Redesigning an antibody Fv against a DUF4286 family protein

The target was a DUF4286 family protein from unclassified Dysgonomonas: MFIYNTTFHIDDDILDDGLVFLKKVYIPQALVSGELYEARLSFIHHQHEESGSSFSLQFRTQSVEDLNNWAQTDGFILQQKMVELFGNKMTGFNTLLEEIDFYK

The starting Fv, numbered sequentially along each chain, was: VH: EVQLQQSGPELEKPGASVKISCMASGYTLTDYYMNWVKQSNGKSLEWIGNIDLDDGSTRYNQKFKDKATLTVDKSSSTAYMQLKSLTSEDSAVYYCARLDFDPESDRFVDYWGQGTSVTVSS VL: DIVMTQSPATLSVTPGDRVSLSCRASQSIGDGLHWYQQKSHESPRLLIKYNKRVGIPSRFSGSGSGSDFTLSINSVEPEDVGVYYCQNDYKGLYTFGSGTKLEIK

A model of the two together, with the target as the first chain:
């Protein structure tokens, strides 16, 4: 089981539009193929005041192959839309996590 | 197409409360933010706040934080704004409005209600 | 907080004129400025977001960055009569300008 995390940074002058894009465009489209599922969007709190705001968007995926297929299709399209709308004012940093154990 | 229908005009006495409704029609059950805007004297526009229609989280203009309360009823696709402790300065037209992303045109699109007139008699 | 100052308050023009409406923010807001049109007895309508047109005639254009912004209409038509508002959403807080009324002589 893998978790695909993207840390988004959104500049102050596009904050609400960036969040609308994540909630209404990015997440719904990312889920269409079923390669990614169980989306979780979280605000990242910082100890010190910084310019802009950061968010963690996490998806589950069954395999690296599923993630790569998604990244080359829906992921590519979504990245292009984000750049067209916001340029460098909204950026993402990707991290792939492999779940070792789940403790409940 | 998305349409926002607001409740009708209100005439109230000072000190009363009023609750304005904004019902969305013609949309799917996806998440949207609903904004509320006050227009005074037919010209001056002020943002009151907004509410996330999915989780009910709110953000307020500091000026209106103690005046307005925003809520949502997801089952009826209706957002509400309650104004309390009304004064003559609250007499205005109030709009609900939201920003959507239209996937067919790849553009942001706004939708506005028709406005609700609130008159506070002195 | 951010104050949005629009000038002129009223602009009287002849159809076919080229006009410019000014909006100045009290501090830099980057590119985060939008333009709305409100015709008589209507709700406001988004015209330009981030200096980009939103499904409106090509005679409208937005420009500027930082604290000084301009809405340009390169050939005014009679249906353009109304009030034009600038608006920013810097850090998720929204502020409208005072408006510029466009009218035909």
């Amino acid at each position: 089981m893998f978790i695909y995390n993207t840390t988004f940074h959104i500049d102050d002058d596009i904050l609400d539009d960036g969040l609308v894009f994540l909630k209404k465009v990015y997440i719904p489209q990312a889920l269409v193929s079923g390669e990614l599922y169980e989306a979780r969007l979280s605000f990242i709190h910082h100890q010190h005041e910084e310019s802009g705001s950061s968010f963690s968007l996490q998806f589950r995926t069954q395999s690296v192959e599923d993630l790569n297929n998604w990244a080359q299709t829906d992921g590519f399209i979504l990245q292009q839309k984000m750049v067209e709308l916001f340029g460098n004012k909204m950026t993402g940093f990707n991290t792939l996590l492999e779940e070792i154990d789940f403790y409940k | 197409e998305v349409q926002l229908q607001q409740s009708g005009p209100e005439l109230e006495k000072p000190g009363a409360s009023v609750k304005i409704s904004c019902m969305a029609s013609g949309y799917t059950l996806t998440d949207y933010y609903m904004n509320w805007v006050k227009q005074s004297n037919g010209k001056s526009l002020e943002w009151i706040g907004n509410i996330d229609l999915d989780d009910g989280s709110t953000r307020y203009n500091q000026k209106f934080k103690d005046k307005a309360t925003l809520t949502v009823d997801k089952s009826s696709s209706t957002a509400y704004m309650q104004l309390k402790s009304l004064t003559s300065e609250d007499s205005a037209v109030y709009y609900c409005a939201r920003l959507d992303f239209d996937p067919e045109s790849d553009r942001f699109v706004d939708y506005w209600g028709q406005g609700t007139s609130v008159t506070v008699s002195s | 907080d951010i104050v949005m100052t629009q000038s002129p308050a009223t602009l009287s023009v002849t159809p076919g004129d080229r006009v410019s409406l000014s909006c100045r923010a009290s501090q830099s807001i980057g590119d985060g400025l939008h333009w709305y049109q409100q015709k008589s007895h209507e709700s406001p309508r988004l015209l330009i977001k981030y200096n980009k047109r939103v499904g409106i005639p090509s005679r409208f254009s937005g420009s500027g960055s930082g604290s000084d912004f301009t809405l340009s209409i390169n050939s005014v038509e009679p249906e353009d009569v109304g009030v034009y508002y600038c608006q920013n959403d810097y850090k998720g807080l929204y502020t409208f300008g005072s408006g510029t009324k466009l009218e035909i002589k």

All structures and binding outcomes here were predicted computationally, and none was measured.

When light-chain Asp31Tyr was made, predicted binding was poorer. The aspartate had formed a salt bridge with target Lys89 and a backbone hydrogen bond to target Asp13. The tyrosine design could not be placed reliably, perhaps because the ring was too bulky there. The starting design remained the incumbent, the best so far.

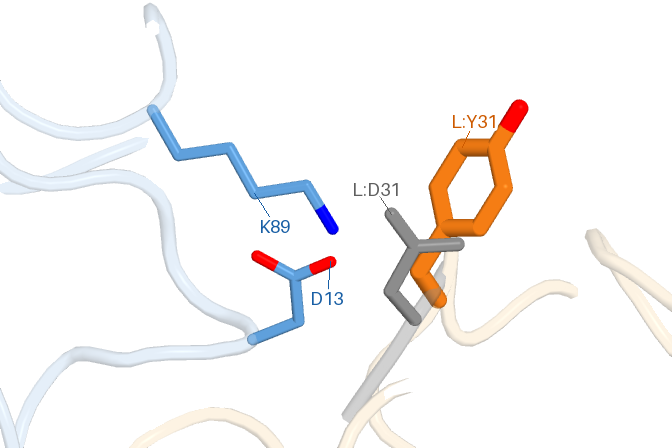
Light-chain Asp31Tyr is shown with the old side chain gray, the new one orange, and target Asp13 and Lys89 blue. Here and below, any dashes link polar atoms that lie close in one sampled model; the text counts only contacts that most of the models share.

Light-chain Gly30Tyr with Tyr90Leu yielded a binder predicted to grip about as firmly as the incumbent. Tyr30 rested against target Asp13, which glycine had only grazed, and Leu90 kept the old tyrosine's contacts with target Asp12 and Asp13. The added contact brought no clear benefit, and neither replacement was kept.

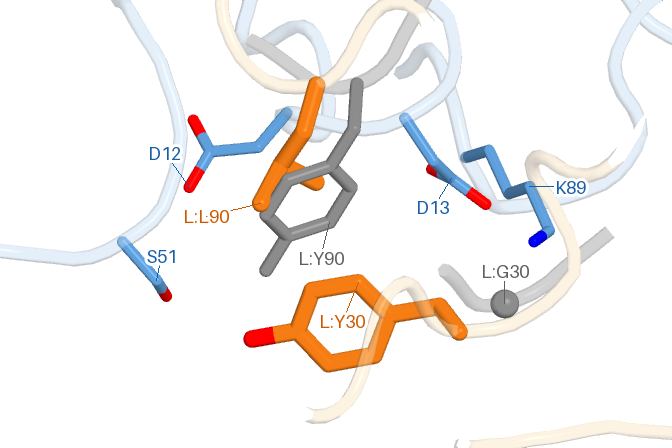
Light-chain Gly30Tyr and Tyr90Leu appear with target Asp12, Asp13, Ser51 and Lys89.

The binder was next modified through light-chain Tyr94Arg, and its predicted affinity rose. Tyrosine had hydrogen-bonded to target Asp16, whereas arginine formed a salt bridge with it, probably a better match for this acidic stretch. Heavy-chain Phe101 also gained a backbone hydrogen bond to target Asp17, although heavy-chain Asp100 now lay near both target carboxylates. This design became the incumbent.

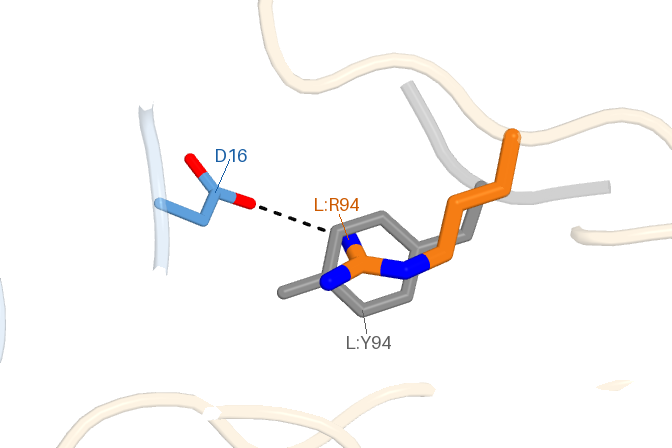
Light-chain Tyr94Arg appears with target Asp16.

With light-chain Asp31Ile, the modelled association seemed to hold, and the incumbent stayed. Isoleucine kept the backbone hydrogen bond to target Asp13 and the packing against target Lys89. It gave up the salt bridge to that lysine but also removed a negative charge beside Asp13, and the two effects may have cancelled.

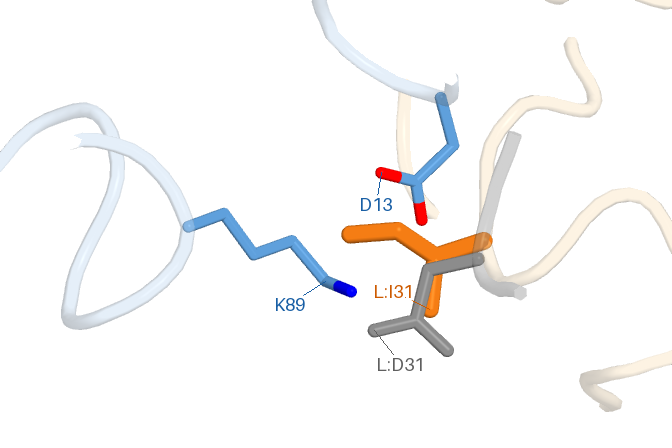
Light-chain Asp31Ile appears with target Asp13 and Lys89.

When heavy-chain Leu29Phe and Phe101Val were made, expected binding was poorer, and both were dropped. Leu29 had made no consistent target contact, while Phe101 had lain against target Asp17, Val20, Phe21 and Leu85. Valine may have been too short for that largely hydrophobic patch, or Phe29 may have disturbed its own loop. No dependable structure emerged to distinguish these explanations.

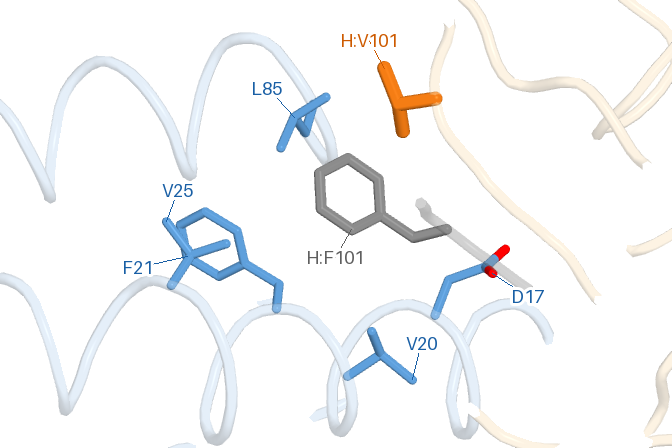
Heavy-chain Phe101Val is overlaid on the earlier pose, with target Asp17, Val20, Phe21, Val25 and Leu85.

Heavy-chain Asp106Asn yielded a binder computed to hold the target about as firmly as the incumbent, which stayed. A salt bridge to target Lys81 gave way to glancing contacts with target Phe21, Lys81 and Leu85, suggesting that the charge pair had contributed little.

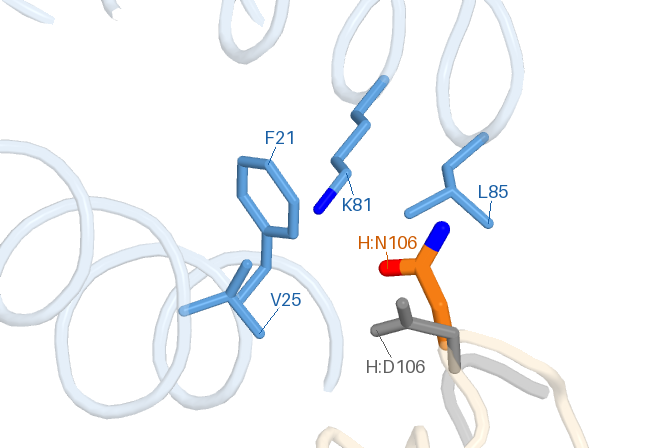
Heavy-chain Asp106Asn appears with target Phe21, Val25, Lys81 and Leu85.

The next change came through heavy-chain Arg107Thr, and predicted affinity held steady. Neither residue made lasting contact with the target, which probably explained the indifference to size and charge. The replacement was not kept.

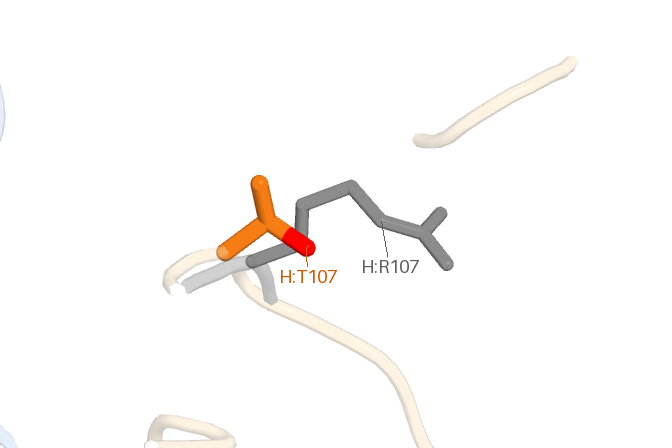
Heavy-chain Arg107Thr appears with no target residue near enough to draw.

With heavy-chain Asn50Tyr and Asp54Asn plus light-chain Tyr90Thr, the modelled association deteriorated sharply. Heavy-chain Asn50 had hydrogen-bonded to target Asp16, heavy-chain Asp54 had grazed target Lys24, and light-chain Tyr90 had leaned on target Asp12 and Asp13. A ring at position 50 might have crowded Asp16, but the complex was too uncertain to single out a cause. All three were discarded.

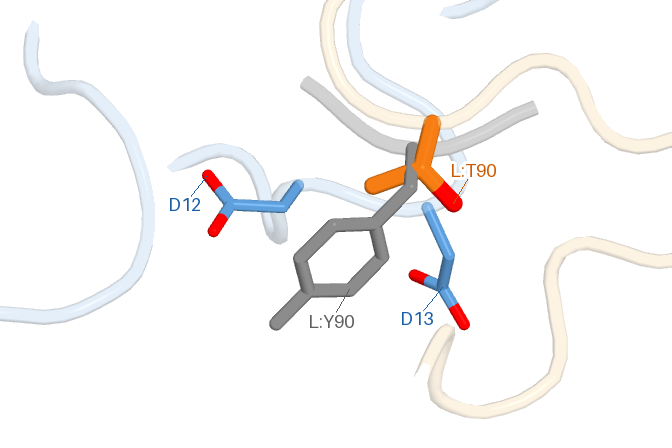
Light-chain Tyr90Thr appears with target Asp12 and Asp13.

When heavy-chain Tyr33Val was made alongside light-chain Tyr50Phe and Lys91Arg, predicted binding was far poorer, and none was kept. Heavy-chain Tyr33 had covered target Asp16 and Val20, light-chain Tyr50 had hydrogen-bonded to target Asp17 and the Asp13 backbone, and light-chain Lys91 had paired backbones with target Asp12. Losing the first tyrosine's ring or the second's hydroxyl could have been costly, though no reliable placement was found.

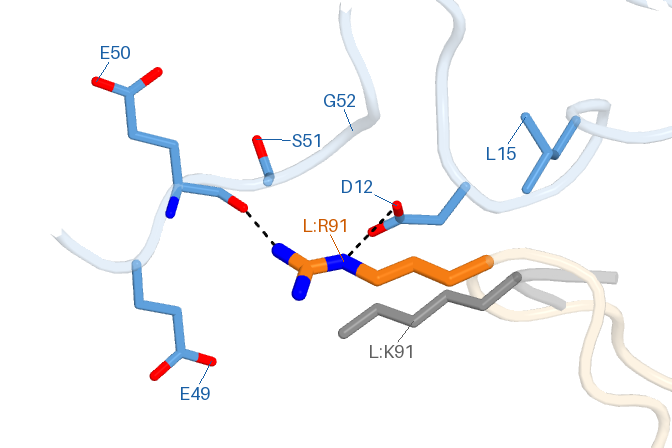
Light-chain Lys91Arg appears with target Asp12, Leu15 and Glu49 through Gly52.

Heavy-chain Asp55Glu yielded a binder expected to grip much as the incumbent did. The longer side chain formed a salt bridge with target Lys23, which aspartate had scarcely reached. Such a pair can repay little more than the cost of shedding water and fixing flexible side chains, as perhaps happened here. The incumbent stayed.

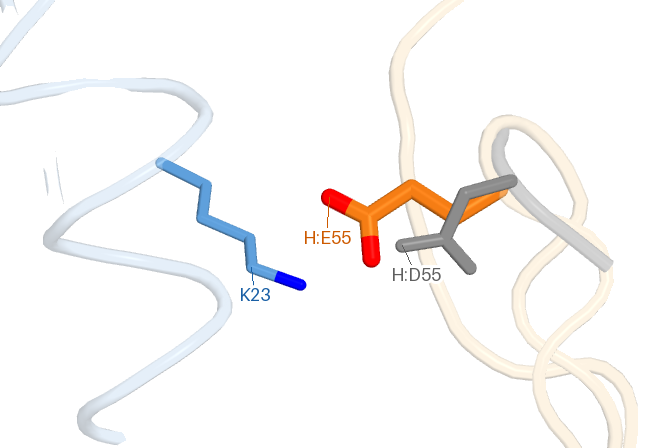
Heavy-chain Asp55Glu appears with target Lys23.

The binder was then altered through heavy-chain Thr30Ser and Tyr32Asn, and its computed affinity fell. Both positions only brushed target Lys24 before and after, with Asn32 also grazing target Val20, so direct contacts explained little. Heavy-chain Phe101 lost its backbone hydrogen bond to target Asp17, possibly reflecting a shift in the loops. Both replacements were dropped.

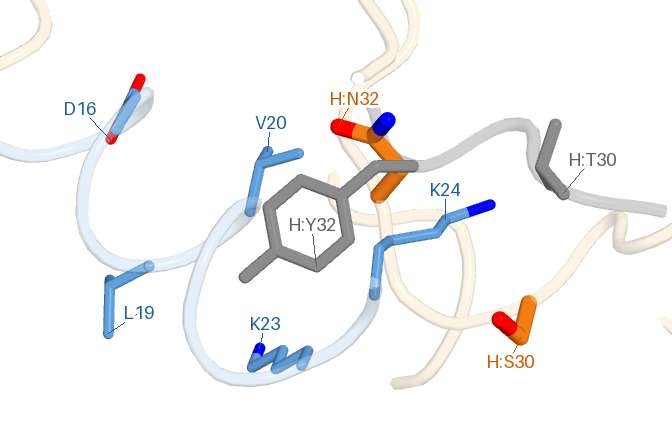
Heavy-chain Thr30Ser and Tyr32Asn appear with target Asp16, Leu19, Val20, Lys23 and Lys24.

With heavy-chain Phe101Ile and Asp106Asn, the predicted association improved greatly, giving a new incumbent. Isoleucine kept the ring's contacts with target Val20, Phe21 and Leu85, and exchanged target Asp17 for Val25. In place of the old salt bridge, Asn106 hydrogen-bonded to target Glu84 and the Lys81 backbone and packed against Lys81 and Leu85. Heavy-chain Asp100 also traded its acidic neighbours for a salt bridge with target Lys24. Since Asp106Asn alone had been neutral, the gain apparently needed Ile101, whose smaller hydrophobic side chain may have let the loop, asparagine included, settle closer to the target's helices.

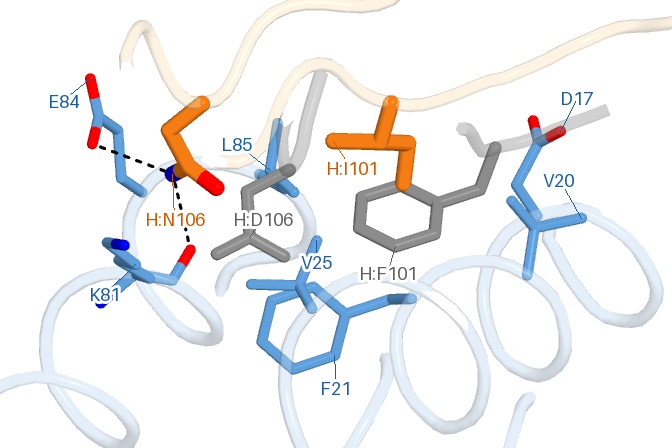
Heavy-chain Phe101Ile and Asp106Asn appear with target Val20, Phe21, Val25, Lys81, Glu84 and Leu85, the old binder overlaid on the new pose.

When heavy-chain Asp31Lys was made with light-chain Ile29Val and Asp31Ile, expected binding was better, and all three were carried forward. Heavy-chain position 31 went from packing against target Lys23 to skimming target Lys24. Heavy-chain Asp52 moved its salt bridge from Lys23 to Lys24, replacing heavy-chain Asp100 there, and heavy-chain Tyr33 gained contact with target Val20 and Lys24. Light-chain Val29 still only grazed target Asp13, while light-chain Ile31 kept its backbone bond and packing but lost the salt bridge to target Lys89. The rearrangement around Lys24 may have supplied the gain.

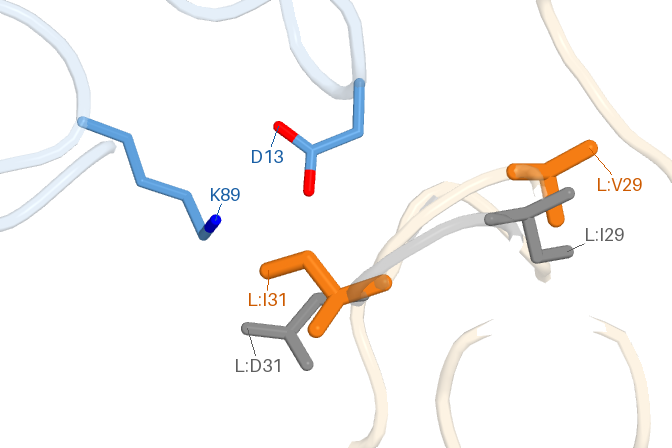
Light-chain Ile29Val and Asp31Ile appear with target Asp13 and Lys89.

Heavy-chain Lys31Asp, a reversal, yielded a binder predicted to grip less firmly, so lysine stayed. The aspartate lost even the lysine's faint contact with target Lys24. Heavy-chain Tyr33 also left Lys24, and heavy-chain Asp52 returned to target Lys23. Lys31 therefore seemed to help indirectly, perhaps by influencing which target lysine its neighbours engaged.

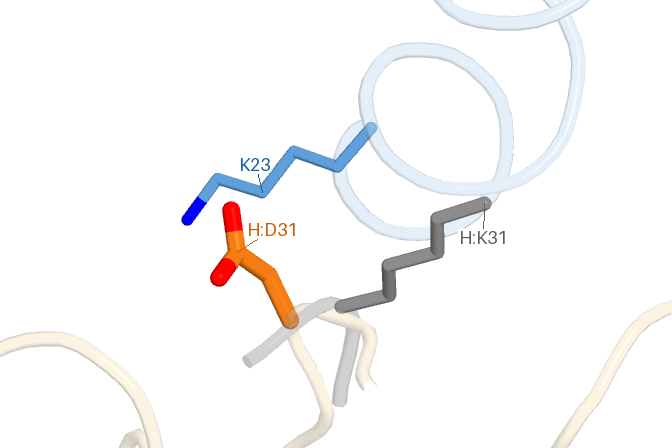
Heavy-chain Lys31Asp appears with target Lys23, the old binder overlaid on the new pose.

The next modification was light-chain Tyr90Asn, and modelled affinity held steady. The tyrosine by now only skimmed target Asp16, as did the asparagine, so the ring seemed dispensable. The incumbent was unchanged.

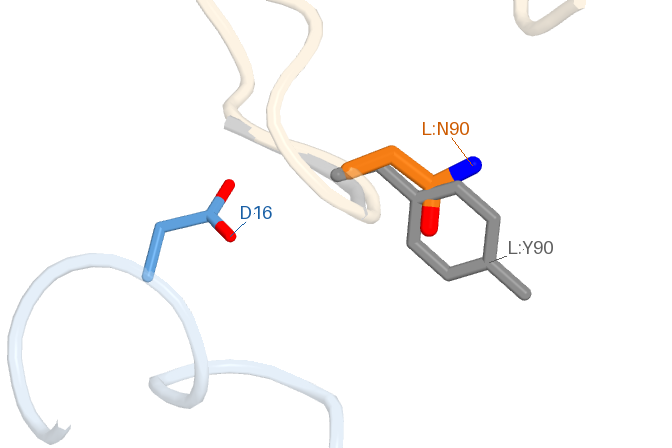
Light-chain Tyr90Asn appears with target Asp16.

With heavy-chain Asp52Glu and light-chain Gly32Arg and Lys49Arg, the computed association deteriorated severely. Heavy-chain Asp52 and light-chain Lys49 had formed salt bridges with target Lys24 and Asp17 respectively, and light-chain Gly32 had just reached target Asp13. Every replacement added bulk, so crowding was plausible, but no trustworthy structure showed it. None was retained.

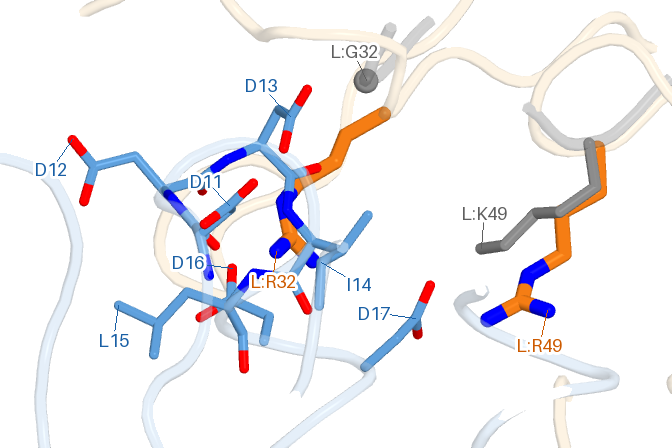
Light-chain Gly32Arg and Lys49Arg are overlaid on the earlier pose, with target Asp11 through Asp17.

When heavy-chain Thr30Leu and Tyr32Lys were made, predicted binding was poorer, and the incumbent stood. Position 30 lost its backbone hydrogen bond to target Lys24, which position 32 still only brushed. Heavy-chain Pro103 also lost its packing against that lysine, so a looser fit around it may have been responsible.

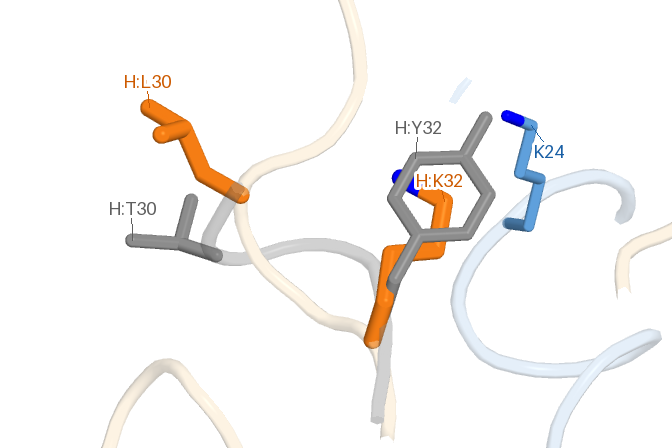
Heavy-chain Thr30Leu and Tyr32Lys appear with target Lys24, the old binder overlaid on the new pose.

The best design overall carried heavy-chain Asp31Lys, Phe101Ile and Asp106Asn with light-chain Ile29Val, Asp31Ile and Tyr94Arg. It had a confidently modelled interface and was predicted to bind far better than the start.

Its sequence was: VH: EVQLQQSGPELEKPGASVKISCMASGYTLTKYYMNWVKQSNGKSLEWIGNIDLDDGSTRYNQKFKDKATLTVDKSSSTAYMQLKSLTSEDSAVYYCARLDIDPESNRFVDYWGQGTSVTVSS VL: DIVMTQSPATLSVTPGDRVSLSCRASQSVGIGLHWYQQKSHESPRLLIKYNKRVGIPSRFSGSGSGSDFTLSINSVEPEDVGVYYCQNDYKGLRTFGSGTKLEIK

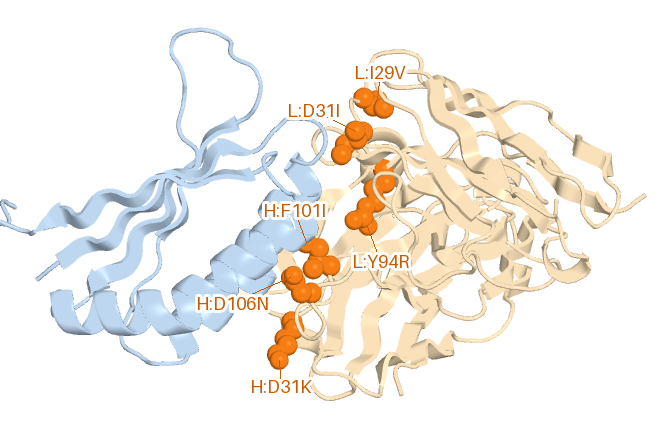
The final complex is shown with the target pale blue, the binder pale orange, and side chains that differ from the start as orange spheres.

In the heavy chain, the predictions favored hydrophobic cover for target Phe21, Val25 and Leu85, supplied by Ile101, Pro103 and Phe108, alongside a neutral Asn106 hydrogen-bonding to target Lys81 and Glu84. They also favored surrounding target Lys24 with heavy-chain Thr30, aromatic Tyr33 and acidic Asp52, with lysine preferred to aspartate at heavy-chain position 31.

Along the target's acidic stretch, the favored design met Asp17 with the positive charge of light-chain Lys49 and the hydroxyl of light-chain Tyr50, and held Asp13 and Asp16 through backbone hydrogen bonds from light-chain Ile31 and Gly92. Arginine was preferred to tyrosine at light-chain position 94, although its salt bridge was not among the final contacts.

The predictions disfavored tyrosine at light-chain position 31 and both paired changes at heavy-chain positions 30 and 32. The largest losses came from combinations that enlarged small residues beside the acidic stretch or removed heavy-chain Tyr33 and light-chain Tyr50, though no single replacement could be blamed. An extra contact or salt bridge was not in itself enough to improve predicted binding.